The target is a DUF3846 domain-containing protein from Bacillaceae.

Target sequence: MTILHLSTKNKEFEEKQLDNFNIDAIQGMVNGSPEALYLPENIVLWKNPKAAVLNEEKTLVLRHEGEMSDYIHGEIVVTGTDGTKTTALNEEQKKQFKDQLEKVEVDGETLYAVNY

Starting binder: MSLEERFRRALAEARRALERYRGRRRSYYAWLFRAVKRAAERGDEPLDDLMLLTYIQQLRKFARRVLADQ

A model of the two together, with the target as the first chain:
Amino acid sequence: MTILHLSTKNKEFEEKQLDNFNIDAIQGMVNGSPEALYLPENIVLWKNPKAAVLNEEKTLVLRHEGEMSDYIHGEIVVTGTDGTKTTALNEEQKKQFKDQLEKVEVDGETLYAVNY
Amino acid sequence: MSLEERFRRALAEARRALERYRGRRRSYYAWLFRAVKRAAERGDEPLDDLMLLTYIQQLRKFARRVLADQ
């Protein structure tokens, strides 16, 4: 089951295979209790809300209505949903997610930005 | 406590925040609350645990947003 993963090491979204969609699997990938950000087109972004206090690197910029809203720190996982179940990303969802990504400069580093 | 109990509590908290809201955006927040509730309860199938967690977090964020907009 295909998902997108952004690691702290290369800060690029890569396709990965995940065998099961359960809390423990997502928790292992984001290194802590996961928090969901529900995005358009039934896309869910998972992150560890405590990654900043654990001194993990910034990995993504969040924007709301064109303005910077926050930073995500640490590992990121992106899945789909049908509203009832967590799902793999289909090809349309992958394209839509990747098409909305922008590269931005933050403190001399390039990060992706996502609008939510 | 179970995820289902957390969901019921988050739903009740969101409903109370909406009931107490006196601002000008009441119709918008009522619509948004119904949309989240409908999404969480729409199917014949139970929510998986990740979607339960997603809706719990959405309802809690909704409640905080409504209370802050007073």

All structures and outcomes here are computed predictions, untested by experiment.

## Round 1

The binder receives Pro46His, Asp49Ile and Gln58Tyr. Pro46's backbone hydrogen-bonds to target Lys85, while Asp49 and Gln58 in helix 3 touch target Ile23 and Tyr38, respectively. I'd call this set a predicted loser for binding. No reliable pose emerges to explain why.

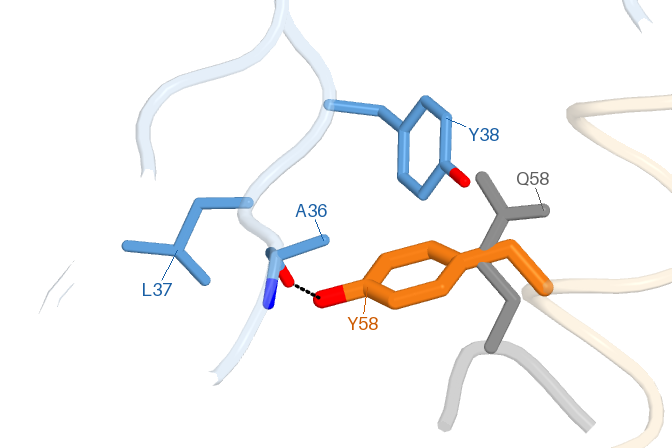
Gln58Tyr, with the old side chain gray, the new one orange, and target Ala36, Leu37 and Tyr38 blue. Only one of the repeated predictions is pictured each time, with dashes for its possible hydrogen bonds; the text goes by what most predictions agree on, which may be fewer bonds.

## Round 2

Helix 3 takes Leu50Ile, Met51His, Thr54Trp and Gln57Tyr. On the target, the original leucine nestles among Phe21, Ile23, Ile26 and Trp46, the methionine meets Thr81 and Gly83–Lys85, and the threonine and glutamine reach Ala36. Predicted verdict: a greatly impaired binder. It cannot be placed confidently, perhaps because the new rings crowd the interface.

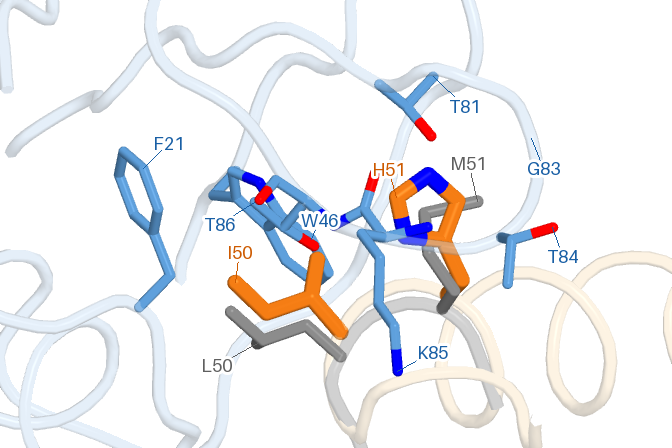
Met51His and Leu50Ile, overlaid on the earlier pose, with target Phe21, Trp46 and Gly83–Thr86.

## Round 3

Thr54Ala alone trims a side chain resting on target Ala36 and Tyr38. Per the model, it probably boosts affinity, and it becomes the running best. Ala54 still touches target Tyr38, and binder Leu53 now reaches target Pro34. The smaller, helix-favoring residue may let helix 3 settle more snugly.

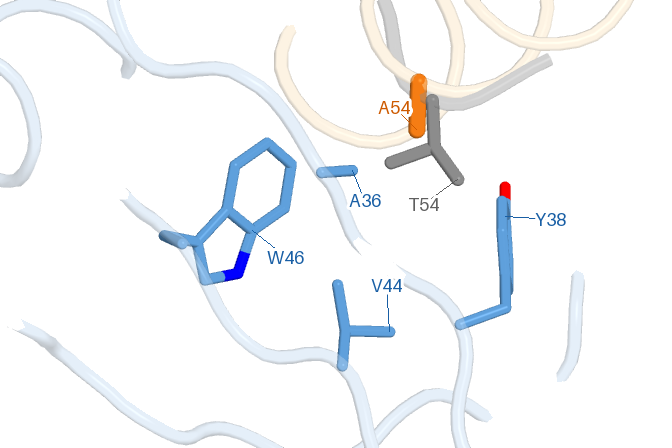
Thr54Ala with target Ala36, Tyr38, Val44 and Trp46.

## Round 4

Next come Arg42Gln, Glu45Phe, Pro46Gln and Lys61Leu. In the binder's loop, Arg42 and Pro46 hydrogen-bond to target Asp82 and Lys85, and Glu45 grazes target Thr84. Binder Lys61 forms a salt bridge with target Glu35.

This variant is predicted to underperform the running best. Both the hydrogen bonds and the salt bridge disappear, probably outweighing a new contact between binder Tyr55 and target Tyr38.

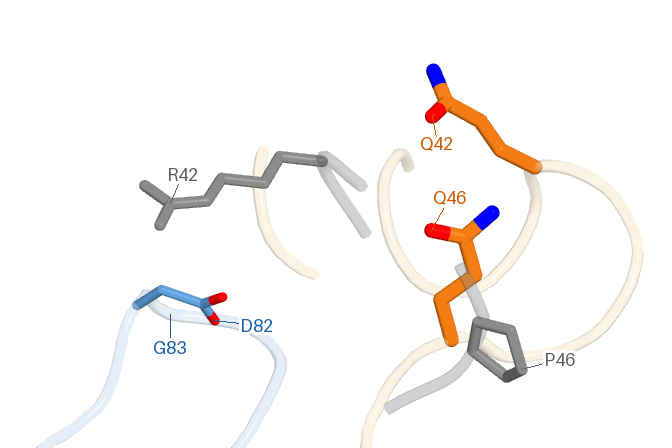
Pro46Gln and Arg42Gln with target Asp82 and Gly83.

## Round 5

This round combines Asp48Ser, Leu50Met and Gln57His. Asp48 hydrogen-bonds to target Thr84 and Thr86, Leu50 occupies the target's hydrophobic patch, and Gln57 bonds to the backbone of target Pro34 and Ala36. With these mutations, the binder's hold is expected to loosen sharply. Disrupted hydrogen bonding is plausible, but there is no dependable pose to check.

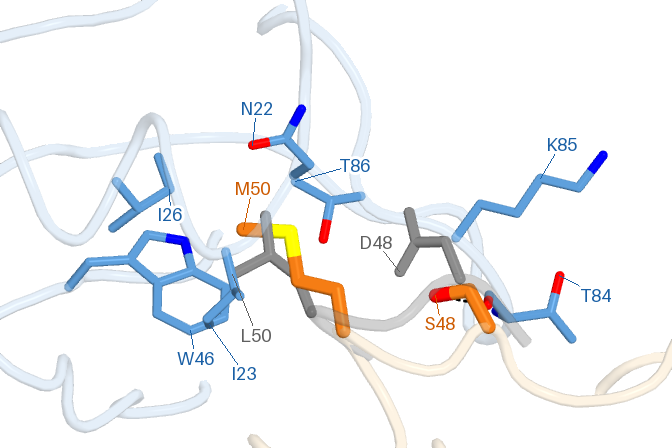
Leu50Met and Asp48Ser with target Ile23, Trp46 and Thr84–Thr86.

## Round 6

The mutations are Leu3Met, Asp49Met and Met51Gln. Leu3 brushes target Ile23, Asp49 leans on it, and Met51 lies between target Tyr38 and the Thr81–Thr86 loop. I'd call the trio a heavy loser for predicted binding. Its placement is uncertain, though partly burying a polar amide at binder position 51 could be costly.

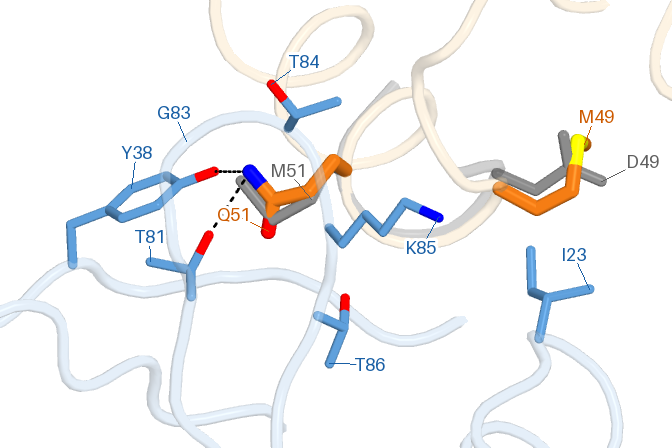
Met51Gln and Asp49Met with target Ile23, Tyr38 and Gly83–Thr86.

## Round 7

Val36Ala, Leu47Ile, Gln58Thr and Phe62Met arrive together. Leu47 touches target Thr84 and Gln58 touches target Tyr38, while the others make no lasting contact. Predicted verdict: an improved binder, so all four join the running best.

Ile47 stays against target Thr84. Thr58 and binder Tyr28 now hydrogen-bond to the backbone of target Tyr38, and binder Arg25 meets target His64. This broader footprint may explain the gain, though no single mutation can be credited.

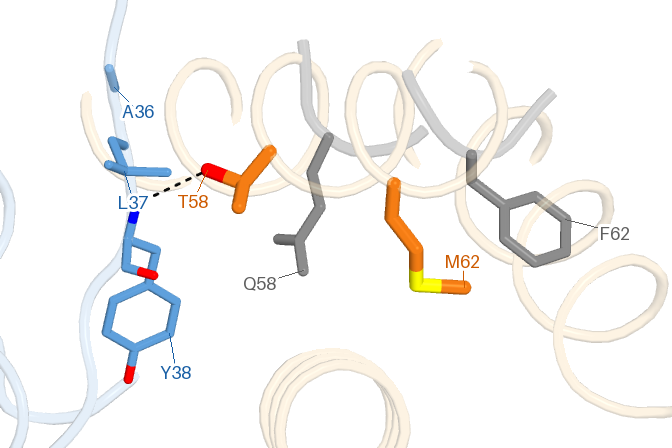
Gln58Thr and Phe62Met with target Ala36, Leu37 and Tyr38.

## Round 8

The binder takes Ala35Trp, Arg42Lys, Pro46Tyr and Asp48Tyr. Ala35 skims target Tyr38, and the other three border target Thr84, with Asp48 also bonding to target Thr86. Per the model, affinity probably drops steeply. No convincing pose results, so crowding by the aromatic rings is only a guess.

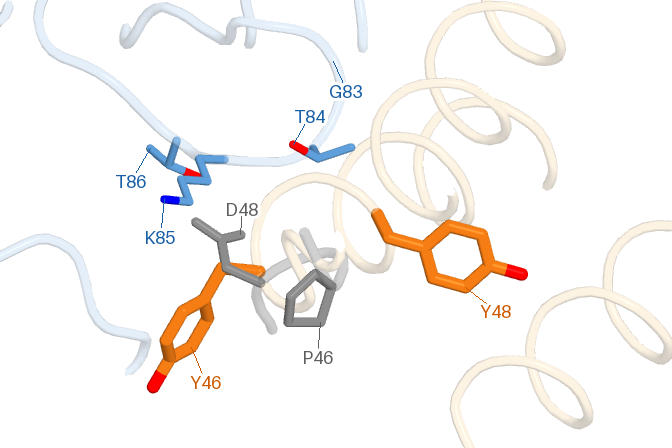
Pro46Tyr and Asp48Tyr, overlaid on the earlier pose, with target Gly83–Thr86.

## Round 9

Ala17Leu, Ala35Leu and Arg60Glu alter one site per helix. Only Ala35 reaches the target, faintly, at Tyr38. This binder is predicted to outperform the running best and replaces it.

Leu35 now rests against target Tyr38 and binder Leu53 against target Ile23, although binder Tyr28 loses its hydrogen bond. Leucine's longer hydrophobic reach plausibly suits the tyrosine ring, but the other mutations may contribute.

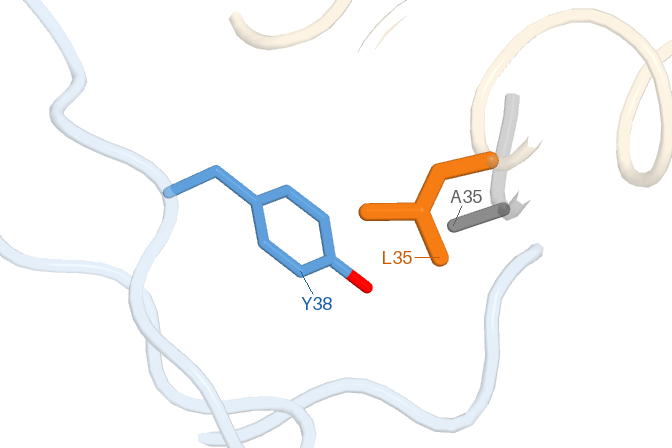
Ala35Leu with target Tyr38.

## Round 10

Leu50Asn, Met51Glu and Ala54Ile change helix 3. Leu50 and Ala54 both touch target Trp46, and Met51 lines the target's Thr81–Thr86 loop. With this set present, the modelled hold loosens greatly.

Asn50 retains only target Ile23, Glu51 hydrogen-bonds to target Thr86, and Ile54 meets target Tyr38 and Trp46. The new polar bonds probably cannot repay the lost hydrophobic packing.

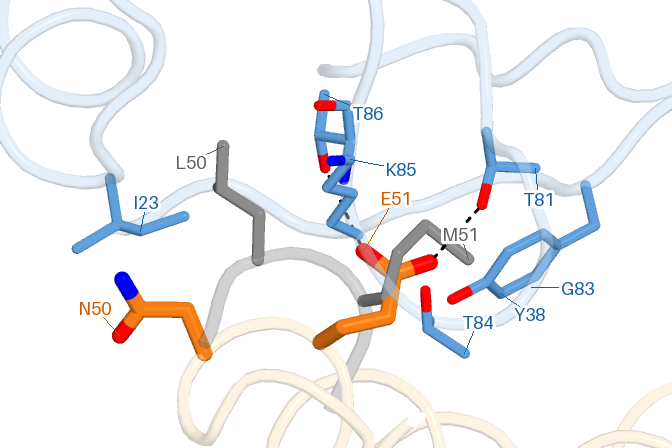
Met51Glu and Leu50Asn with target Ile23, Tyr38 and Gly83–Thr86.

## Round 11

Ile47Gln changes a loop residue lying against target Thr84. I'd call it a big loser for predicted binding. Gln47 hydrogen-bonds to target Lys85 and pairs backbones with target Thr84, but binder Asp48 and Glu45 lose their bonds to that threonine. Binder Arg24 also loses its salt bridge to target Glu65. The loop seems to shift, gaining local bonds at the wider interface's expense.

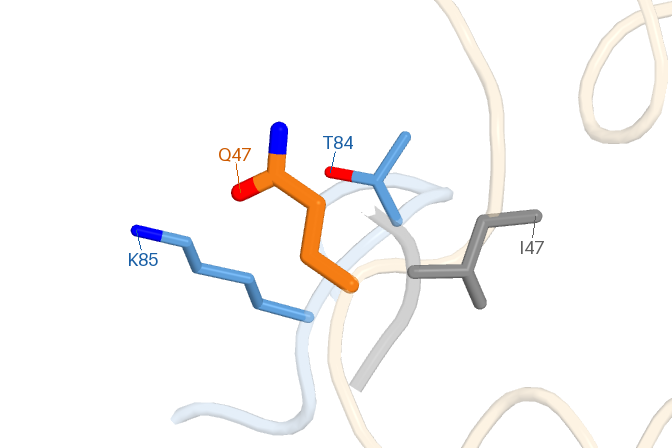
Ile47Gln with target Thr84 and Lys85.

## Round 12

Leu35Ala, Ala36Val and Thr58Gln restore starting residues, alongside Ala54Phe. Leu35 touches target Tyr38 and Ala54 touches target Trp46, while the others currently lack stable contacts. Predicted verdict: a severely impaired binder.

Phe54 lies on target Ala36 and Tyr38, Ala35 loses contact, and the binder's links to target His64 and Glu65 break. The bulky ring may prop the binder away, though the reversions could matter too.

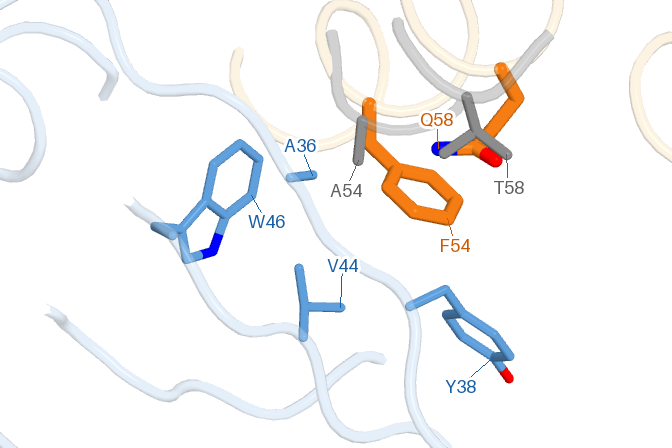
Ala54Phe and Thr58Gln with target Ala36, Tyr38, Val44 and Trp46.

## Round 13

Arg25Ser, Asp48Leu, Leu50Glu and Gln57Arg replace residues that contact the target at His64, Thr84–Thr86, the hydrophobic patch and Pro34–Ala36, respectively. Per the model, affinity probably falls a long way. Without a trustworthy pose, the cause stays unresolved.

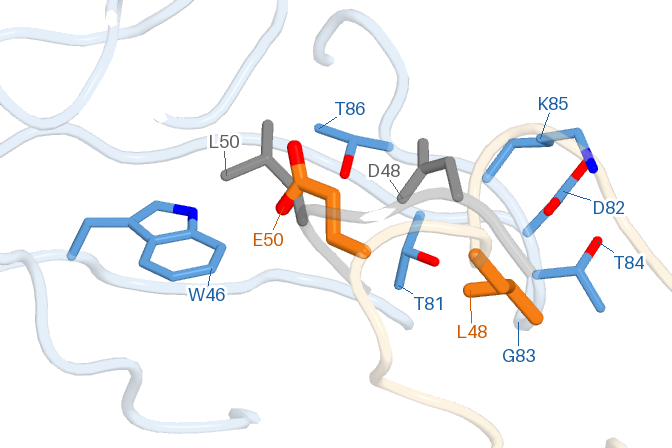
Leu50Glu and Asp48Leu, overlaid on the earlier pose, with target Trp46 and Thr81–Thr86.

## Round 14

The set is Glu19Asp, Leu32Lys, Met51Leu and Tyr55Gln. Glu19 has no steady partner and Leu32 grazes target Tyr38. Met51 lines the target loop, while Tyr55 touches target Tyr38 and bonds to the backbone of target Gly83. This binder is predicted to fall far below the running best.

Leu51 trades target Thr81 and Thr86 for Trp46, and Gln55 bonds to target Tyr38 but releases Gly83. Contacts with target His64 and Glu65 also go, suggesting that the binder sits differently.

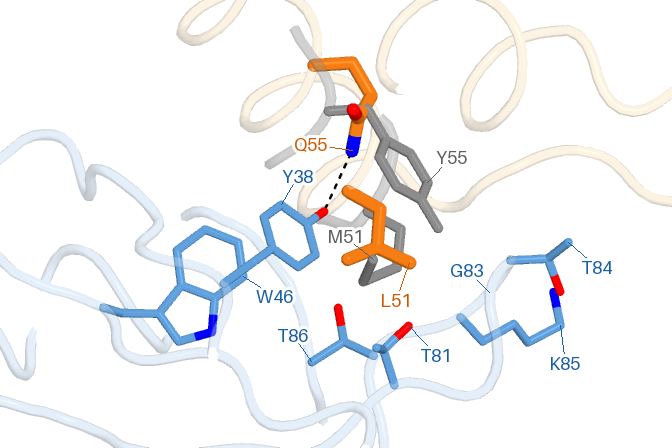
Met51Leu and Tyr55Gln with target Tyr38, Trp46, Thr81 and Gly83–Thr86.

## Round 15

Leu50Glu alone replaces the leucine among target Phe21, Ile23, Ile26 and Trp46. With it present, the predicted grip stays about the same, and the running best keeps leucine.

Glu50 loses target Phe21 and Asn22 but preserves the remaining packing. It also hydrogen-bonds to target Thr86, whose backbone binder Asp48 releases. Glutamate's carbon stem may partly mimic leucine while its charged tip finds a polar partner.

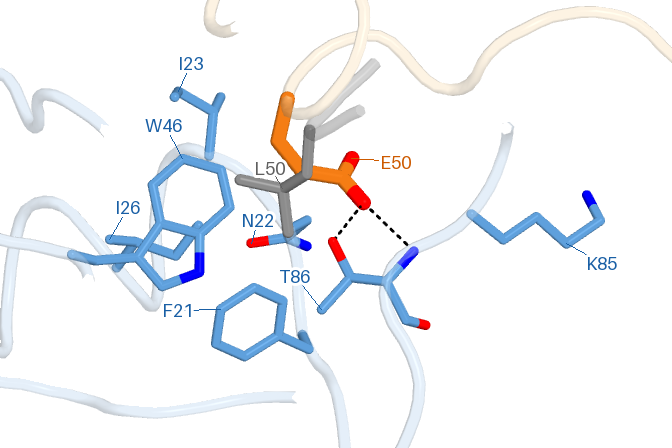
Leu50Glu with target Phe21, Ile23, Ile26, Trp46 and Thr86.

## Round 16

Asp48Leu changes the loop residue bonded to the backbones of target Thr84 and Thr86. I'd call it a predicted loser for binding. Leu48 keeps the backbone pairing with target Thr84 and still touches target Lys85, but its side chain cannot hydrogen-bond. Losing the bond to target Thr86 with no replacement is the likely cost.

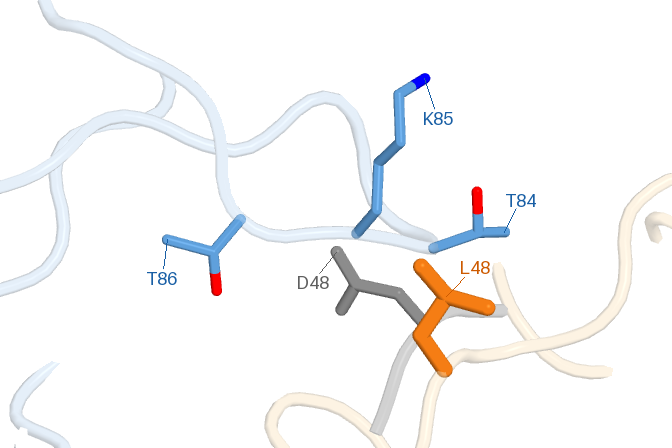
Asp48Leu with target Thr84, Lys85 and Thr86.

## Round 17

Leu35Ile, Pro46Tyr and Ala54Lys replace residues contacting target Tyr38, Lys85 and Trp46, respectively. Predicted verdict: a strongly impaired binder.

Ile35 loses contact, Tyr46 only skims the target loop, and Lys54 lies across target Ala36, Tyr38 and Val44. Links to target His64 and Glu65 break, again consistent with crowding at binder position 54, although that mutation is not isolated.

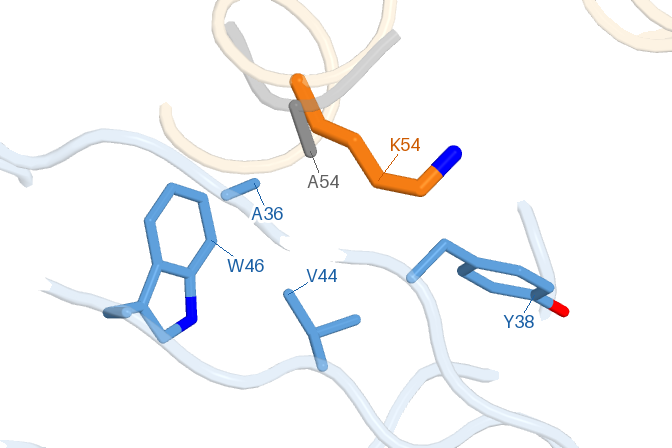
Ala54Lys with target Ala36, Tyr38, Val44 and Trp46.

## What the predictions favor

The overall best comes from round 9 and is predicted to bind far better than the start. It carries Ala17Leu, Ala35Leu, Val36Ala, Leu47Ile, Thr54Ala, Gln58Thr, Arg60Glu and Phe62Met.

Final binder: MSLEERFRRALAEARRLLERYRGRRRSYYAWLFRLAKRAAERGDEPIDDLMLLAYIQTLEKMARRVLADQ

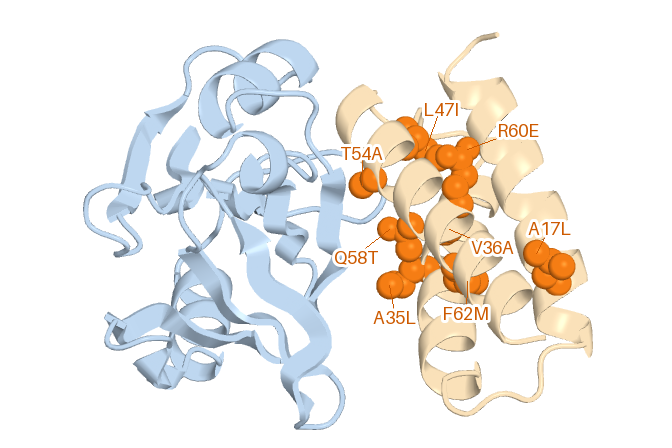
The final complex, with the target pale blue, the binder pale orange and the mutated side chains as orange spheres.

Along binder helix 3, the predictions favor a small alanine at 54, facing target Trp46. Position 50 suits a side chain that covers the hydrophobic patch, either leucine or a glutamate that also bonds to target Thr86. Binder Met51, Tyr55, Gln57 and Lys61 supply packing, hydrogen bonds and a salt bridge, and look worth keeping, though each is changed only in combinations.

Against target Thr84–Thr86, the binder's loop does best with a hydrophobic residue at 47 and aspartate at 48. Leucine at binder position 35, over target Tyr38, and contacts with target His64 and Glu65 also accompany the best predicted binding.

The predictions argue against glutamine at binder position 47, leucine at 48 and, less directly, bulk at 54. They also caution against new hydrogen bonds that disturb the existing backbone pairing with the target loop.